A phenylalanine on a β-strand, with the binder's first helix lying against it, is the landmark of this site on a TLDc domain-containing protein from Rhizophagus irregularis. The binder is a two-helix miniprotein of 70 residues. Every structure and outcome here comes from prediction, not experiment.

Target sequence: MERTLHGFIPLVRFYHIPSDVFFYKVLPYRKLLPKQLVYEITEYNMKDNLYYNFENIPYNFNLLYRASREGMDTKQFRNNCNNKGATIVITQVKGTNQIIGGYNPLVWDSSNSTKATTDSFIFSFADKKDINTAIIGRVKNTNSAIFCAGTLGPAFGPGADLYCTSGKQWKCSSQNHYYSINLPFRTFFAEDYEVFQVIKKQSIG

Starting binder and first baseline: MTIDEVKKLFEQLILAAYAVYQQRLRKKKDDDDDDDDDKKKIEEEYIKTLRSIYRLGHRLFREAWNKEQQ

## Design 1

Q: What does A16W/A19V do to the binder?

A: It greatly underperforms in silico, with no reliable pose. Binder A16 sits against target F123 and F125, and binder A19 against target F61, I88 and I90. The larger pair probably overfills this close-fitting surface.

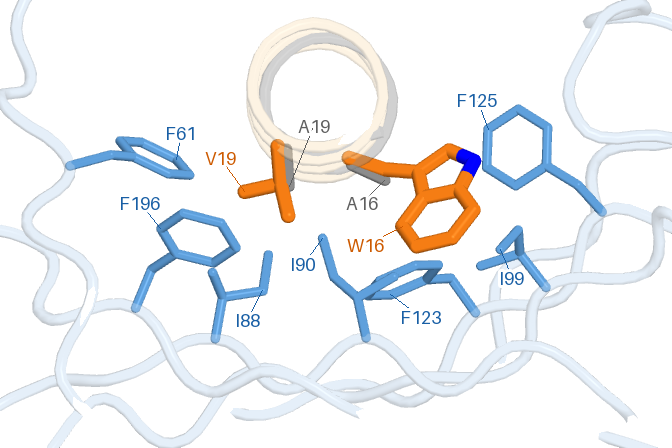
A16W/A19V is laid onto the earlier pose, with old side chains gray, new ones orange and target residues, including F61, F123 and F125, blue. Throughout, dashed lines are the polar contacts of just the one model drawn; the description keeps to bonds found in a majority of the models.

## Design 2

Q: How does Q12L/Y21V/F61E fare?

A: Predicted affinity decreases sharply, and placement becomes uncertain. The original side chains touch target F121 and I136, F54, and T42, respectively. Losing two aromatic rings may strip away useful packing.

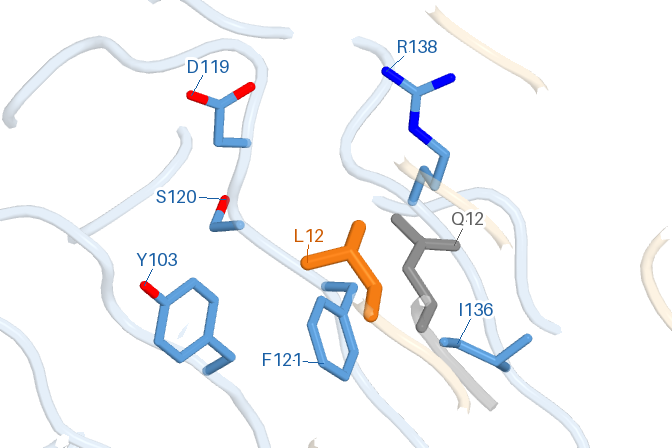
Q12L is shown near target F121 and I136.

## Design 3

Q: What follows from Q12W/A16I/R24K?

A: This is a poorer predicted binder. The tryptophan adds target R138, the isoleucine adds target F121 and I136, and a like-charge encounter with target K129 disappears. However, binder K8 loses its hydrogen bond to target T118, and binder V20 leaves target F125. Added bulk may disturb the helix's seating.

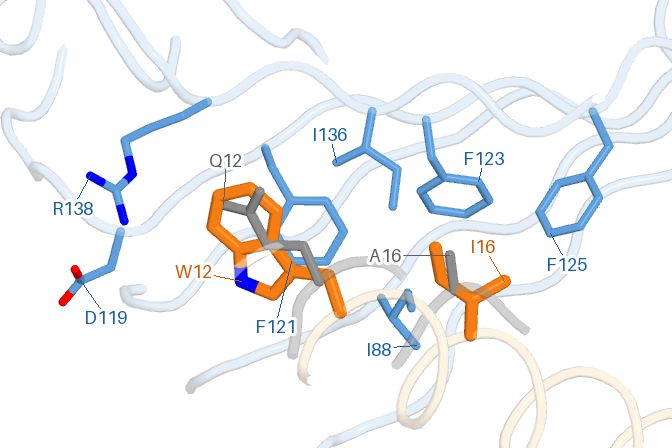
A16I and Q12W appear with target F121, F123, F125 and I136.

## Design 4

Q: And I3M/K8N/L15W?

A: It is expected to reduce affinity greatly, and no dependable pose emerges. Binder L15 nestles among target Y59, F61, Y103 and F121, where tryptophan may not fit. Asparagine also cannot reproduce the lysine's salt bridge to target D119.

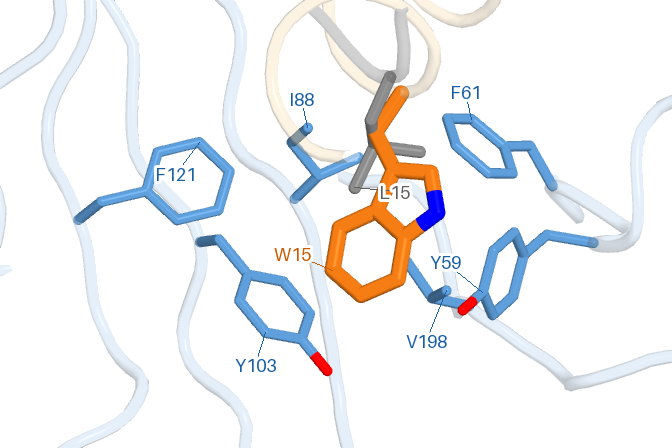
L15W is drawn among target Y59, F61, Y103 and F121.

## Design 5

Q: What happens when E5A/E11Q removes two negative charges?

A: Predicted affinity decreases. Binder E5 only grazes target R138, and binder Q11 preserves the hydrogen bond and packing with target Y24, so the contacts leave the decline unexplained.

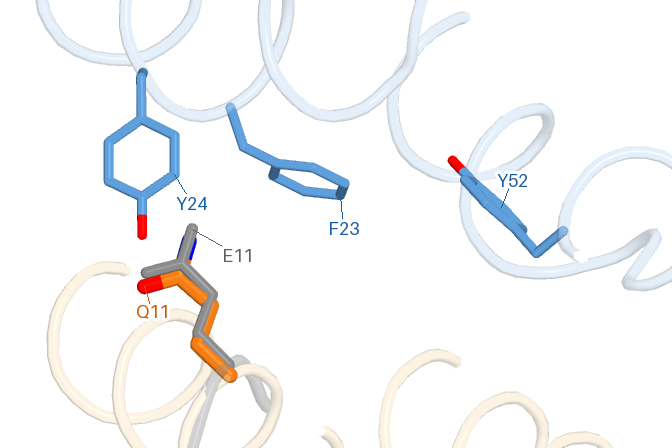
E11Q appears beside target F23, Y24 and Y52.

## Design 6

Q: How does A17Y/V20I/G57F compare?

A: It performs about equally in silico. The tyrosine rests on target F125, the isoleucine adds target I90, and the phenylalanine meets target F23 and M46. Extra hydrophobic contact brings no net gain, and the start remains the baseline.

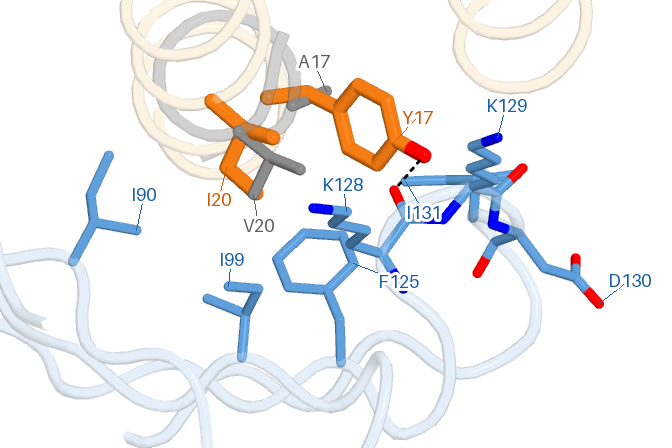
V20I and A17Y are shown with target I90 and F125.

## Design 7

Q: What should we expect of I14V/L15E/R26L?

A: A far poorer predicted binder results, lacking a credible pose. Burying glutamate in the target's aromatic pocket is probably costly, and leucine cannot replace the arginine's hydrogen bond to the backbone of target F61.

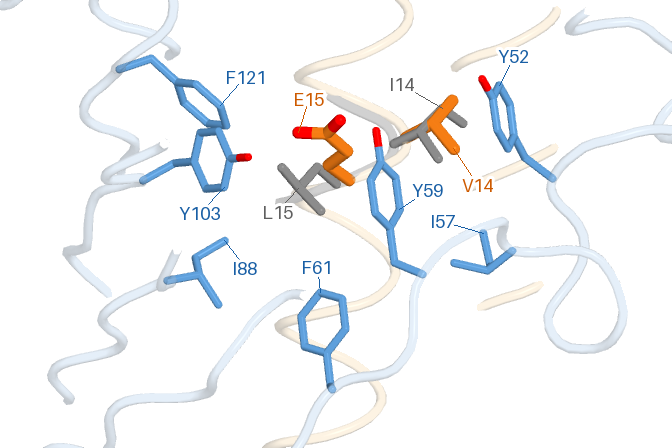
L15E and I14V are overlaid on the earlier pose near target Y52, Y59 and F121.

## Design 8

Q: Where does L9E/L13Y lead?

A: It greatly outperforms the start in silico and becomes the baseline. Both leucines lie against target I136; tyrosine keeps that contact, while glutamate brushes target R138. Binder L50 gains target F54, though binder K27 loses its salt bridge to target D192. An acid near arginine plausibly helps, but neither change is tested alone.

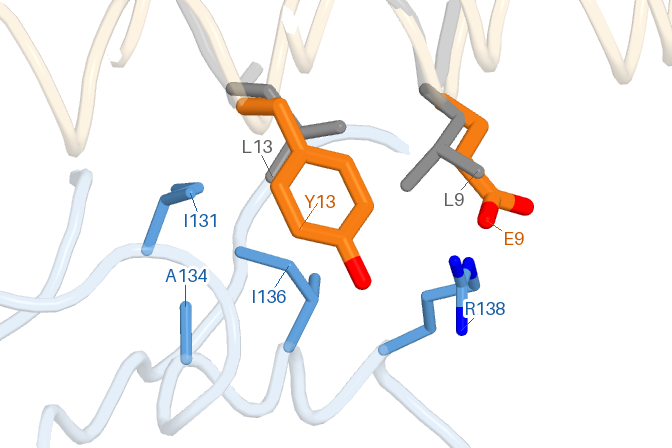
L13Y and L9E appear with target I136 and R138.

## Design 9

Q: What comes of Y13S/Y18N/K27R?

A: Predicted affinity increases, and all three changes join L9E in the baseline. Serine still touches target I136, and asparagine still touches target I57 and F61. Where the lysine sat near target K128, arginine forms salt bridges with target D192 and E194, despite nearby target R66. That pairing may contribute, though the credit cannot be divided.

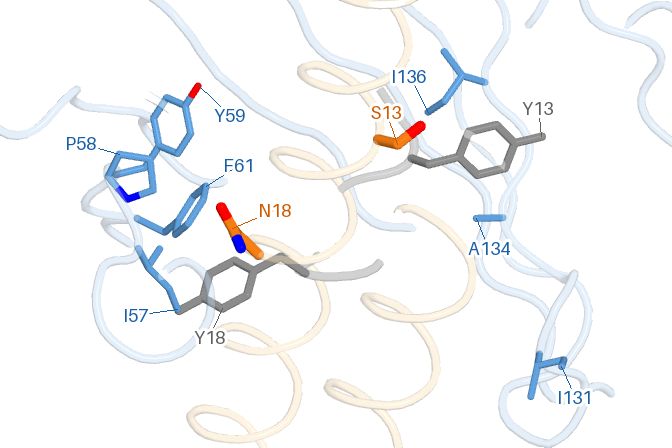
Y18N and Y13S are drawn with target I57, F61 and I136.

## Design 10

Q: What about K7I/Y54L/F61L?

A: Predicted affinity holds about level, so the baseline stays. Isoleucine trades target F23 for target L27, R30 and T42. Binder L54 lacks the tyrosine's hydrogen bond to target N53 but reaches target F23, Y52 and F54, while binder L61 retains target Y39 and T42. Gains and losses may cancel.

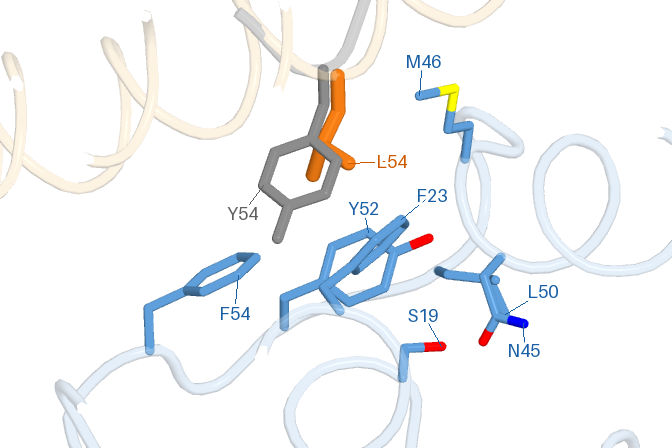
Y54L is shown among target F23, M46, Y52 and F54.

## Design 11

Q: How does K8R/Q12L/N18Y perform?

A: It underperforms severely in silico and cannot be placed reliably. The replaced residues contact target T118 and D119, F121, and I57 and F61, respectively. Tyrosine was tolerated earlier and arginine preserves charge, so suspicion falls on Q12L, shared with design 2, without proof.

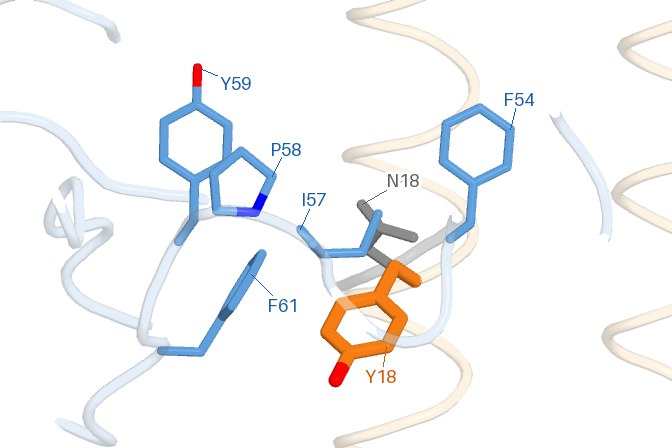
N18Y appears near target I57 and F61.

## Design 12

Q: What is the effect of I3M/Q23A?

A: Affinity is expected to stay much the same, and neither change is kept. Methionine adds target L27. Alanine retains target F196 but gives up target I90 and a hydrogen bond to target E194, suggesting that bond is dispensable.

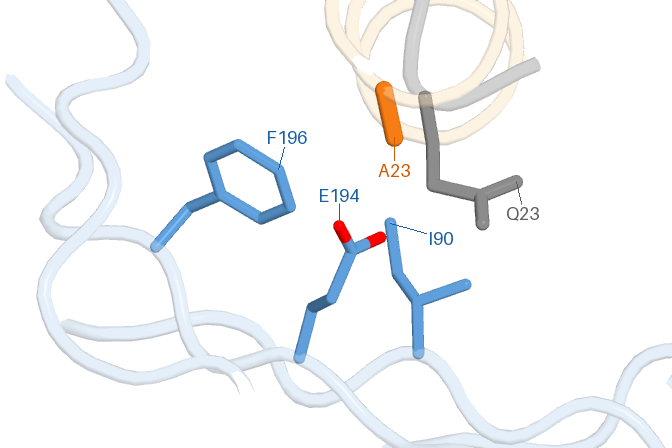
Q23A is drawn with target I90, E194 and F196.

## Design 13

Q: And Q23A/Y46H/F61L?

A: It is a comparable predicted binder, leaving the baseline in place. Alanine again keeps only target F196, histidine loses target F54 and I57, and leucine holds only target T42. These positions seem forgiving.

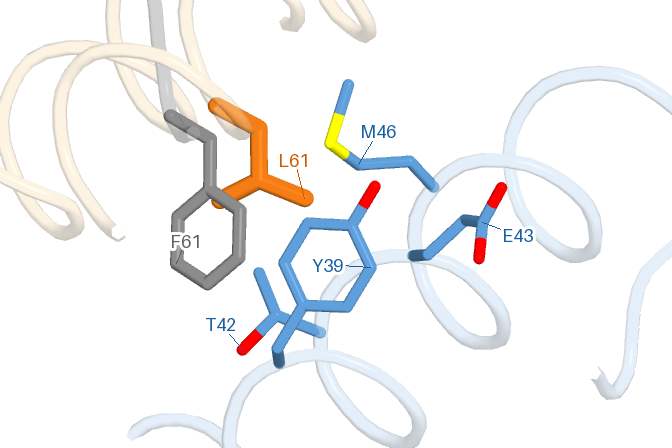
Binder F61L appears with target Y39, T42 and M46.

## Design 14

Q: What does V20F/R27Q/Y54F bring?

A: Predicted affinity decreases steeply, and the pose shifts. Binder F20 extends beyond target F125 into the target's K128–I131 stretch, binder Q27 cannot make the salt bridges, and binder F54 loses the hydrogen bond to target N53. Crowding and lost charge pairing are both plausible causes.

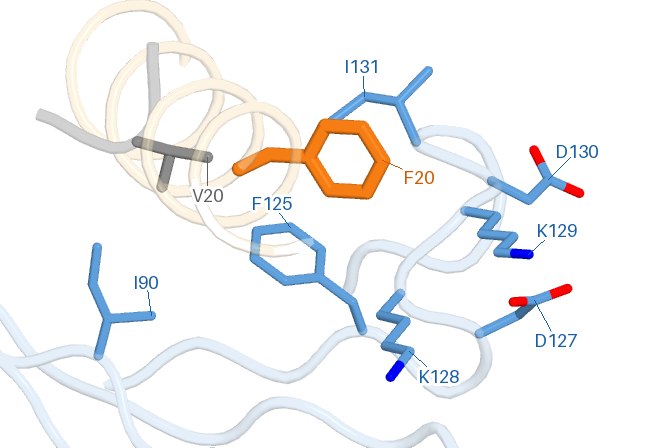
V20F is shown beside target F125, K128, K129 and I131.

## Design 15

Q: How does K7I/E43K/F61L turn out?

A: It roughly matches the baseline in silico and is not carried forward. Isoleucine again reaches target L27, R30 and T42, and leucine preserves the ring's partners. Binder position 43 touches target F54 with either charge, suggesting that charge matters little there.

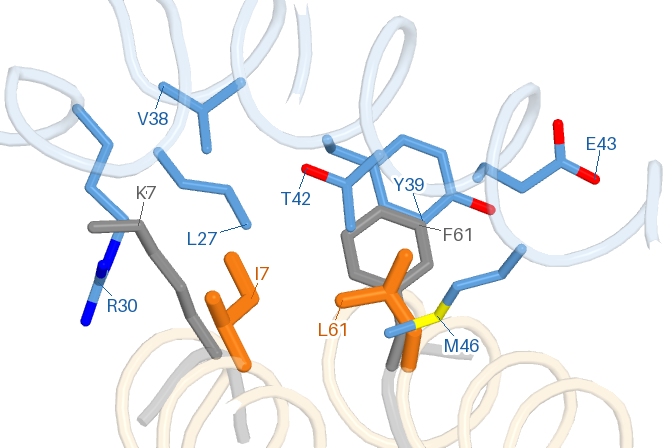
Binder F61L and K7I appear with target L27, R30, Y39 and T42.

## Design 16

Q: What happens with E11L/F61L?

A: The pair is expected to reduce affinity. Binder position 11 goes from grazing target F23 to resting on target Y52, while binder position 61 exchanges target Y39, T42 and M46 for target F23. F61L was tolerated in other combinations, so losing the glutamate, as in design 5, is the likelier cause.

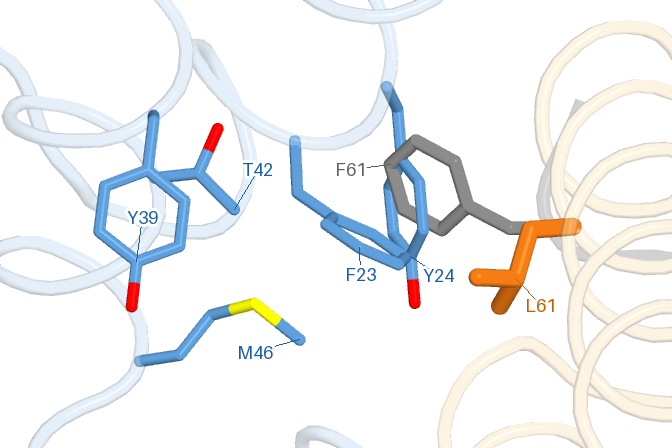
Binder F61L is drawn near target F23, Y39, T42 and M46.

## Design 17

Q: Where does L15E/Y54I/F61I land?

A: It is a much poorer predicted binder, with no trustworthy pose. Two rings that touch target M46 disappear, and glutamate again replaces the leucine in the aromatic pocket. As in design 7, the cost of burying charge is a likely explanation.

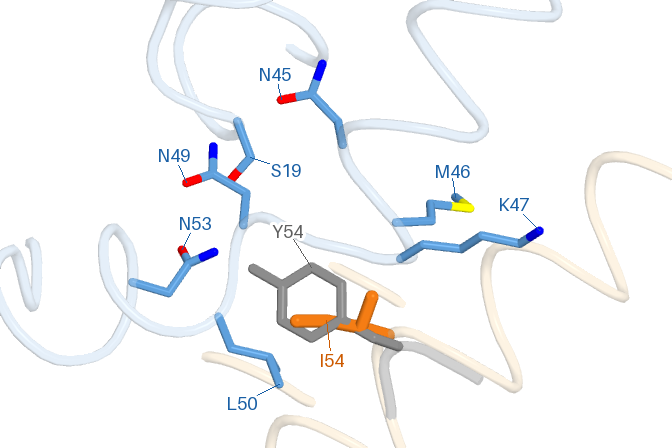
Y54I is laid onto the earlier pose near target M46, L50 and N53.

## Design 18

Q: How does V20R/E45D/Y46F fare?

A: It underperforms in silico. Arginine keeps target F125 and adds target I99, aspartate skims target N132, and phenylalanine loses most of the tyrosine's contact with target F54 and I57. Binder E9 and S13 also leave target I136, so a long, charged residue at position 20 may unsettle the helix.

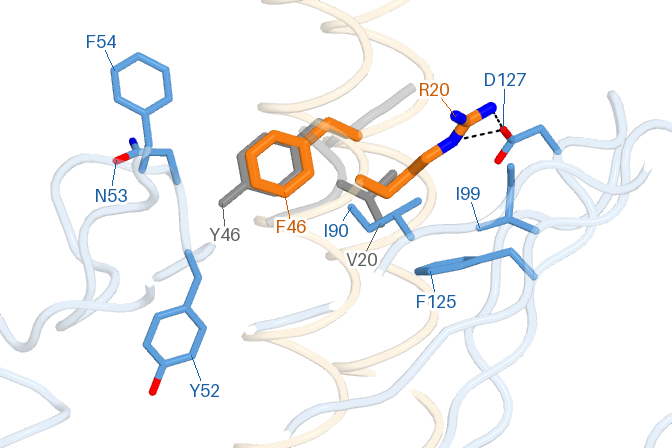
V20R and Y46F appear with target F54, I99 and F125.

## What the target wants

Design 9 is the best overall, a far better predicted binder than the start, carrying L9E/L13S/Y18N/K27R.

Final sequence: MTIDEVKKEFEQSILAANAVYQQRLRRKKDDDDDDDDDKKKIEEEYIKTLRSIYRLGHRLFREAWNKEQQ

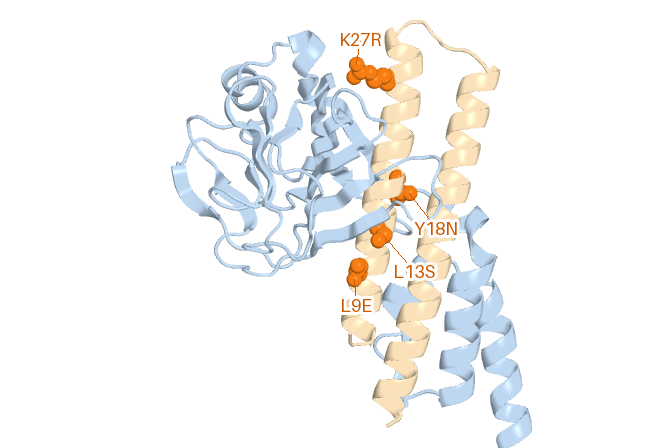
The final complex shows the target in pale blue and the binder in pale orange, with side chains that differ from the start as orange spheres.

The predictions favor a first helix with modestly sized hydrophobic side chains against the target's strands: leucine at 15 among target Y59, F61, Y103 and F121, alanines at 16 and 19, and valine or isoleucine at 20. Around these they favor complementary charges, pairing binder K8, E9 and R27 with target D119, R138 and D192/E194, respectively. Binder E11 and Q12 seem worth retaining, while positions 13 and 18 accept small polar residues. The second helix appears more permissive, tolerating leucine at 54 and 61.

Because the changes come in groups, these preferences remain inferences. The predictions disfavor designs with charge or a large ring at binder position 15, added bulk at 16 and 19, leucine at 12, or phenylalanine or arginine at 20.